# Nanobody mutations at the interface with a Sulfolobaceae histidine kinase

The target was a histidine kinase from Sulfolobaceae, possibly a single domain of it.

Target sequence: MSIKELITKEPITVSYSSSIKDAAKLMRKYNVGSLLVIRDGNAVGIVTERDIIQAISDDIELNESVSRIMSTNLITAESTMDEGDAALLMVNKKIRHLVVTENGKIIGVISLRDIAKILGLETTDTSIW

Starting nanobody, numbered sequentially along the chain: EVQLVESGGGLVQPGGSLTLSCAASGSTFRILTMAWYRQAPGKKRELVAGIDFEDRTSYMDSVKGRFTISRDNAKNSVYLQMNSLRAEDTAVYYCAASHTVGDPPEIEYDYWGQGTLVTVSS

The two are predicted to dock like this:
Amino acid sequence: MSIKELITKEPITVSYSSSIKDAAKLMRKYNVGSLLVIRDGNAVGIVTERDIIQAISDDIELNESVSRIMSTNLITAESTMDEGDAALLMVNKKIRHLVVTENGKIIGVISLRDIAKILGLETTDTSIW
Amino acid sequence: EVQLVESGGGLVQPGGSLTLSCAASGSTFRILTMAWYRQAPGKKRELVAGIDFEDRTSYMDSVKGRFTISRDNAKNSVYLQMNSLRAEDTAVYYCAASHTVGDPPEIEYDYWGQGTLVTVSS
């Protein structure tokens, strides 16, 4: 199964200079756990709910930029990659979110949870009965 | 895809008023930031007014108090009410929209209209 099939909608994006507070509001508005951070038309990071919790714990002001707290270690994978290979890549790189590309364009972000859910469904379909 | 169509431009005397409209169609669910730009002959395109996903507005200094940006999400439309028009406001006005949340002057816009001409002259 290719990881392209896990992408159900385009990622929600924020400008690199957007506030942490606006990131939290956007995550709540669209019910998403992560945002792709854009600078000059390019993906430069990912900010997650976990990053926001860490920022609060570190006494970072919520009016500061998401760039202060974002992950810049963006690992990409082609949309044709198998979900098992994607999971291994994410574990090996110690990342929970993988940027998916097709023809040089970002088409989505998938999480390790997304992959685990599909692996669980496939196992359930073959092992429950 | 999103398409933007501007309307409301025309010829007006100094001190007059115009309302520009921009209707969005297509996959408009993801439009988070909208703006009006203008470009006078021989000049660079410049941001006039912007409105973000929280309806917070921003304006270039020379139009503050004269122009008002607003949006109607039910009609997928953004408006620019222009009052007390001056000759220097003569330009082609463009509607712009972005999938990105951020300050209108600091983000890149994914979609642009074809423009509507505003001419302010005696």

All structures and effects on binding described here were computed, and none was tested experimentally.

## CDR2 and the first half of CDR3

Trial 1 mutated the binder from R to N at position 56 in CDR2 and H to N at position 99 in CDR3, and came out behind the starting design in the prediction. Binder R56 had formed a salt bridge with target D22, while binder H99 had hydrogen-bonded through its backbone to target T13. The variant could not be placed reliably on the target. Neutral asparagine cannot replace a salt bridge, which is a plausible cause, although the mutations were not tested separately.

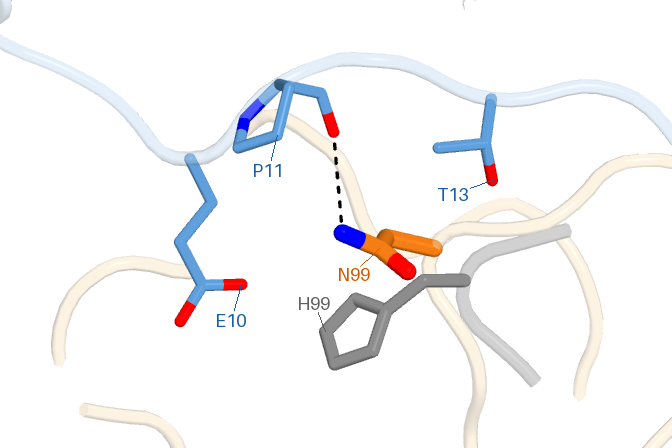
H to N at binder position 99, with the old side chain in gray, the new one in orange and target E10, P11 and T13 in blue. In every panel, a dashed line is a polar contact in that particular model; only those that persist from model to model count as bonds in the text.

Trial 2, F to R at position 53 in CDR2, was predicted to be deleterious. The binder's phenyl ring had rested against D22, K25 and L26 on a target helix, and no dependable binding mode emerged with arginine. A flexible, charged side chain probably suited neither the nonpolar target L26 nor the positive target K25.

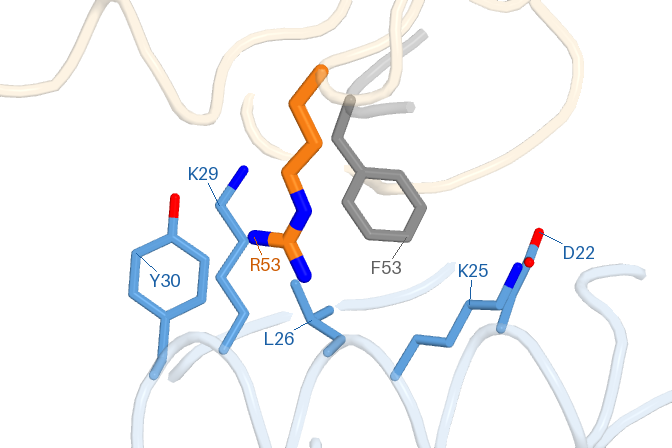
F to R at binder position 53, overlaid on the earlier pose near target D22, K25 and L26.

Trial 3 combined R to K at position 56 with V to Y at position 101 in CDR3, and the modelled interaction got weaker. Binder V101 had paired its backbone with those of target T13 and S15, hydrogen-bonded to target S18 and packed against target L26. The new contacts were uncertain. Tyrosine may have been too bulky here, or lysine may have reached target D22 less well despite keeping the charge.

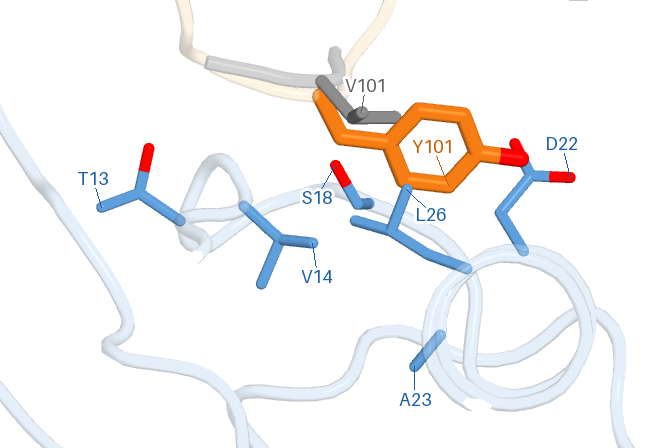
V to Y at binder position 101, overlaid on the earlier pose near target T13, V14, S18 and L26.

In trial 4, R to Y at position 56 and G to Q at position 102 in CDR3 gave a predicted loss. Binder G102 had only grazed target S15 and S18, and the variant had no well-defined placement. Tyrosine removed the charge facing target D22, and replacing glycine may also have restricted the shape of the loop.

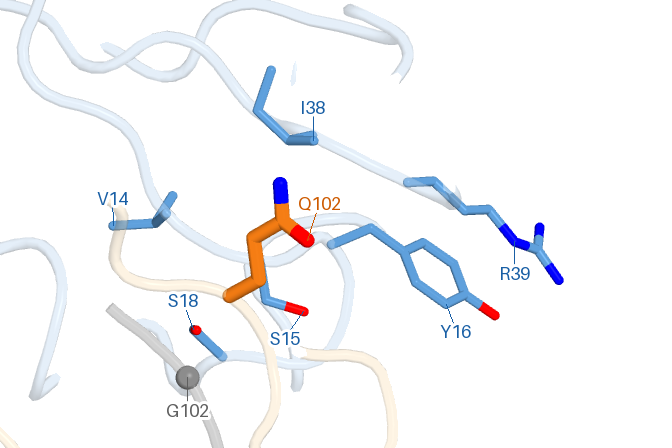
G to Q at binder position 102, superimposed on the earlier pose beside target S15, Y16 and S18.

Trial 5 introduced R to E at position 56 and T to L at position 100 in CDR3, and underperformed in silico. Binder T100 had hydrogen-bonded to target T13 and packed against target V14 and S15. No trustworthy complex was obtained, but glutamate would be expected to repel target D22, and leucine lacks threonine's hydroxyl. Either could have contributed.

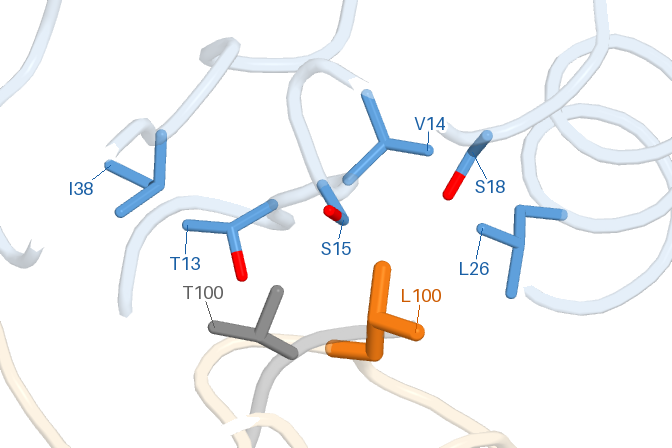
T to L at binder position 100, with target T13, V14, S15 and I38.

## CDR1 and the region facing target D40

Trial 6 paired I to F at position 31 in CDR1 with I to A at position 107 in CDR3, and was predicted to be deleterious. Binder I31 had made no persistent target contact, and binder I107 had only brushed target S15. The variant's binding mode was unresolved, and the contacts did not explain the loss.

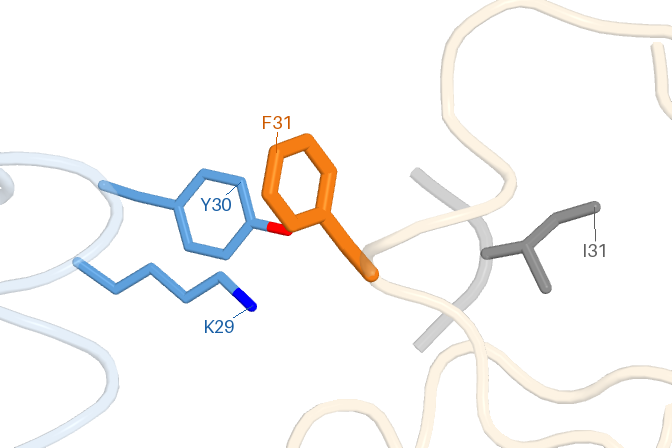
I to F at binder position 31, overlaid on the earlier pose near target K29 and Y30.

Trial 7, E to D at position 54 in CDR2 and E to N at position 108 in CDR3, was predicted to be about neutral. Binder D54 kept the salt bridge that glutamate had made with target K25, but sat close to the like charge of target D22. Binder E108 had lain against the acidic target D40, whereas the uncharged N108 made only glancing contact with target D40 and G41. Relief of repulsion at one site may have been offset by lost packing and new repulsion at the other. The starting design remained the running best.

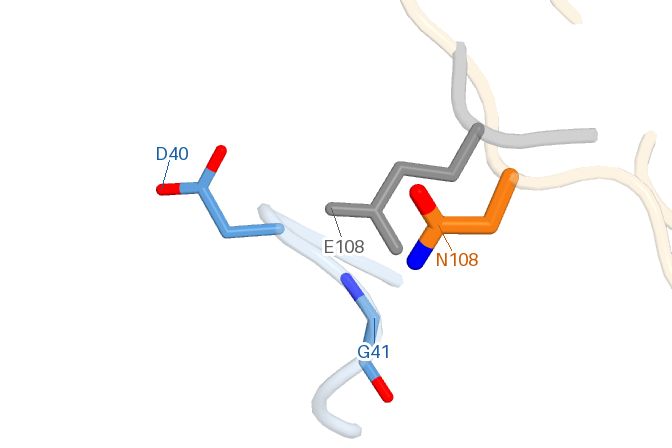
E to N at binder position 108, with target D40 and G41.

Trial 8 made R to A at position 30 in CDR1 and E to D at position 108, and came out ahead in the prediction. Binder R30 had packed against target E10 and hydrogen-bonded to its backbone. Alanine instead met target I12 and Y30, whose nonpolar surfaces suit a methyl group. Binder D108 exchanged the close approach to target D40 for a hydrogen bond to the backbone of target G41. Elsewhere, binder F29 gained contact with target K9, and binder H99 lost its bond to target T13. Neither mutation could be credited alone, and both were carried forward.

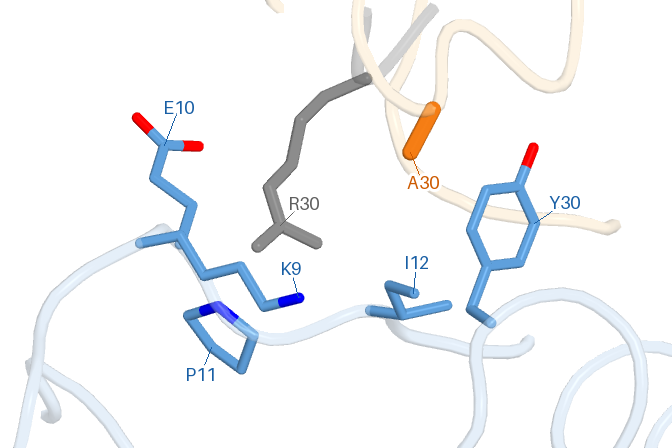
R to A at binder position 30, with target K9, E10, I12 and Y30.

In trial 9, V to A at position 101 and D to I at position 108 produced a large predicted gain. Binder A101 kept the backbone pairing with target T13 and S15 and packed against target V14 and L26, although the bond to target S18 disappeared. Binder I108 gave up the bond to target G41 and lay against target D40, while binder T100 gained contact with target I38. The smaller residue at 101 may have let the loop settle better along the target strand, and isoleucine offered packing without a repelling charge. Both mutations entered the running best.

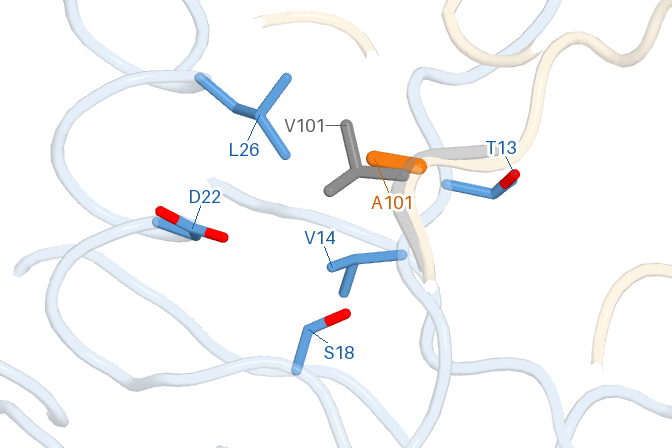
V to A at binder position 101, with target T13, V14, S18 and L26.

## Contacts with the target helix and strands

Trial 10 combined R to S at position 56 with T to N at position 100, and the modelled interaction got much weaker than in the running best. Binder R56 had still been paired with target D22, and binder T100 had hydrogen-bonded to target T13 amid packing with target T13, V14 and I38. No reliable arrangement was found for the variant. Serine could not supply the salt bridge, and asparagine, though polar, may have fitted less well than the compact, branched threonine.

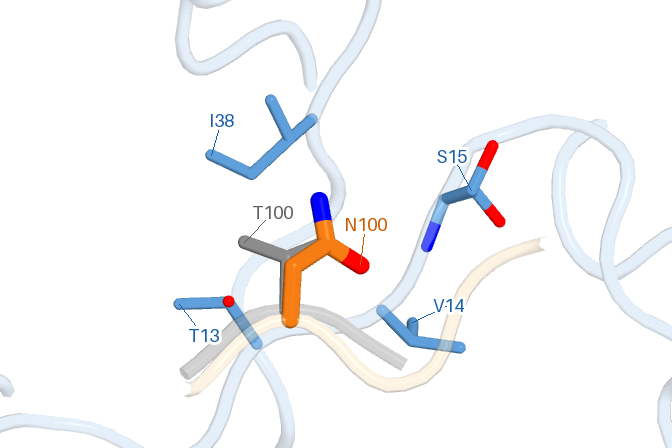
T to N at binder position 100, superimposed on the earlier pose beside target T13, V14, S15 and I38.

Trial 11, F to N at position 53, fell far behind in the prediction. Where the binder's ring had covered target D22, K25 and L26, asparagine scarcely reached L26. Together with the arginine result, this single mutation suggested that the helix called for a broad nonpolar surface, which neither a small polar nor a long charged side chain provided.

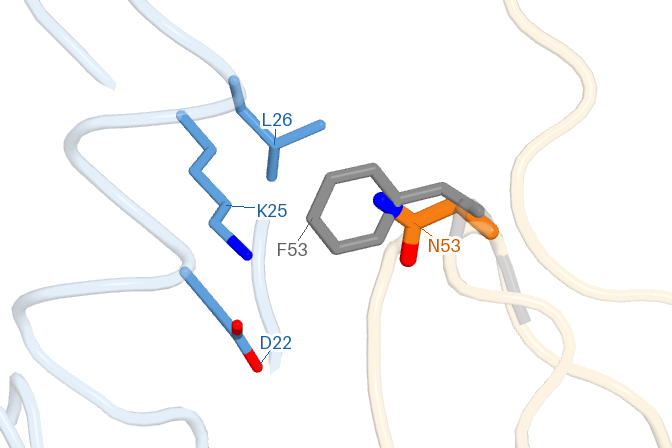
F to N at binder position 53, with target D22, K25 and L26.

Trial 12 introduced T to A at position 100 and I to L at position 108, and was predicted to be strongly deleterious. The variant's contacts could not be assigned with confidence. Alanine lacked the hydroxyl and some of the bulk that binder T100 had presented to target T13, V14 and I38. That was the larger chemical change, but altered branching next to target D40 could not be excluded as a cause.

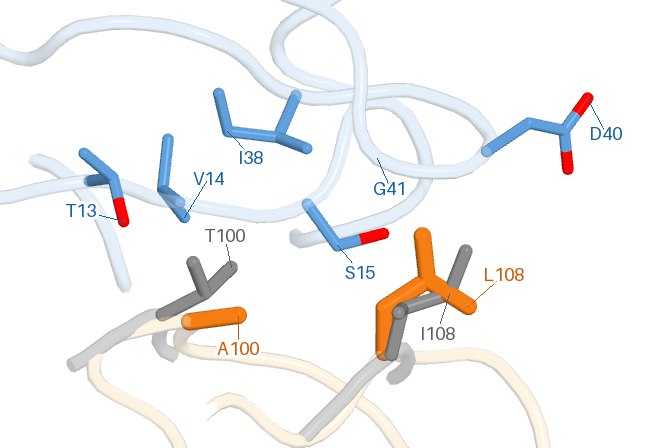
T to A at binder position 100 and I to L at position 108, overlaid on the earlier pose near target T13, V14, I38 and D40.

In trial 13, F to H at position 53 and G to H at position 102 led to a large predicted loss. The binder's position on the target became uncertain. Histidine kept a ring at 53, but a smaller, more polar one that probably matched target L26 less well. At 102, it added bulk where glycine had skimmed target S15 and S18, so the loss could have arisen at either site.

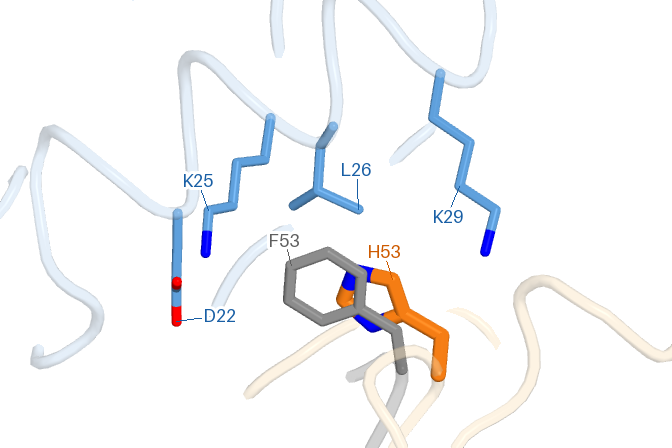
F to H at binder position 53, superimposed on the earlier pose beside target D22, K25, L26 and K29.

## Positions around target L26 and Y30

Trial 14, A to V at position 101, underperformed the running best in silico. The restored valine kept the backbone pairing with target T13 and S15 and regained the bond to target S18. However, it lacked alanine's contact with target V14, and binder T100 lost contact with target I38. This reversal isolated a predicted benefit of alanine, and suggested that close fit along the strands mattered more than the regained hydrogen bonding.

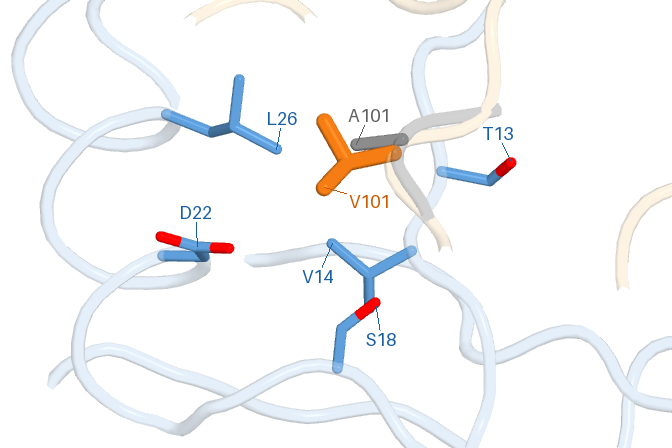
A to V at binder position 101, with target T13, V14, S18 and L26.

Trial 15, L to V at position 32 in CDR1, was predicted to be beneficial. Leucine had touched target L26 and Y30, and valine retained only Y30. Binder A30 came to rest against target I12, and binder H99 paired its backbone with that of target T13, while binder T100 lost its packing on that residue. The shorter side chain may have allowed CDR1 and CDR3 to seat more favorably. This variant became the running best.

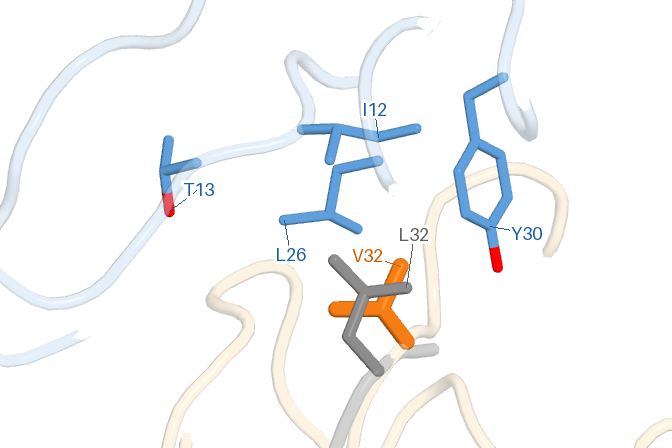
L to V at binder position 32, with target I12, T13, L26 and Y30.

Trial 16 paired F to W at position 29 in CDR1 with A to W at position 101, and came out far behind in the prediction. Binder W29 added target I12 and Y30 to the existing contact with target K9. Binder W101 kept the backbone pairing and the contact with target L26, and also reached target S18 and D22. Meanwhile, binder F53 traded packing on target D22 for K29, and binder T100 lost target I38. The large rings appeared to gain contacts at the expense of their neighbors' fit, although their separate effects were unknown.

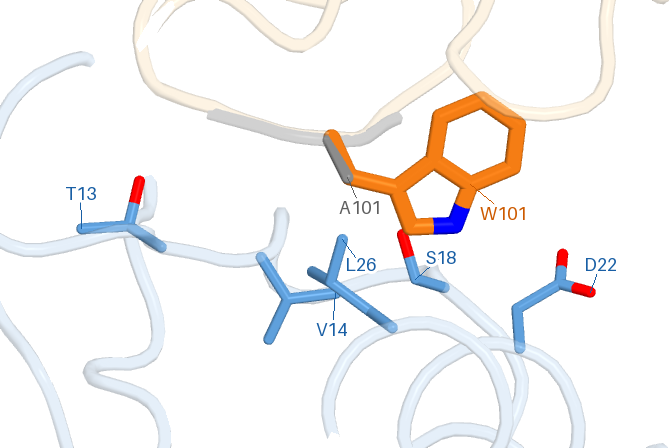
A to W at binder position 101, with target T13, S18, D22 and L26.

## The interface as a whole

The best design overall came from trial 15 and far outperformed the starting nanobody in silico. It carried R to A at position 30, L to V at position 32, V to A at position 101 and E to I at position 108.

Final nanobody: EVQLVESGGGLVQPGGSLTLSCAASGSTFAIVTMAWYRQAPGKKRELVAGIDFEDRTSYMDSVKGRFTISRDNAKNSVYLQMNSLRAEDTAVYYCAASHTAGDPPEIIYDYWGQGTLVTVSS

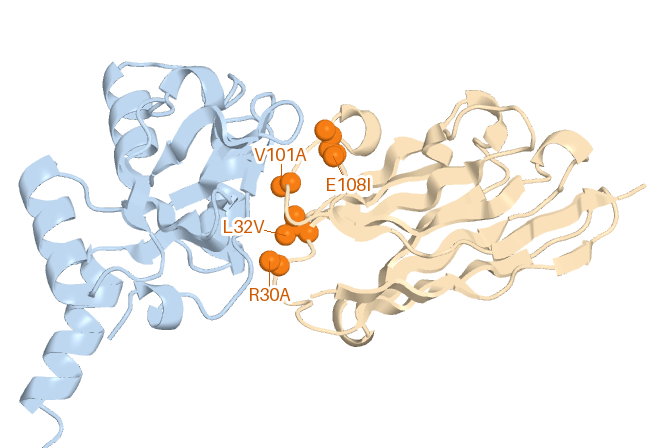
The final complex, with the target in pale blue, the binder in pale orange and the side chains that differ from the start as orange spheres.

The predictions favored a CDR3 lying closely along the target strand, with the backbones of binder H99 and A101 bonded to target T13 and that of A101 also to target S15. Position 101 was best served by alanine. The small, hydroxyl-bearing binder T100 and the flexible G102 were retained, though their replacements were tested only alongside other mutations. Farther along the loop, binder E106, never varied, hydrogen-bonded to target S17, and the uncharged binder I108 packed against target D40.

On the target helix, the predictions favored a nonpolar aromatic ring at binder position 53, flanked by an acid at 54 for target K25 and arginine at 56 for target D22. Every variant lacking binder R56 fell behind, but each also carried another mutation. In CDR1, the preferred design placed the small nonpolar A30 and V32 against target I12 and Y30, respectively, with binder F29 on target K9.

The predictions argued against polar or charged replacements for binder F53, added bulk at position 101 and, more tentatively, a negative charge pressed against target D40. Overall, they favored compact side chains around a preserved aromatic contact and backbone pairing over larger ones that simply touched more of the target.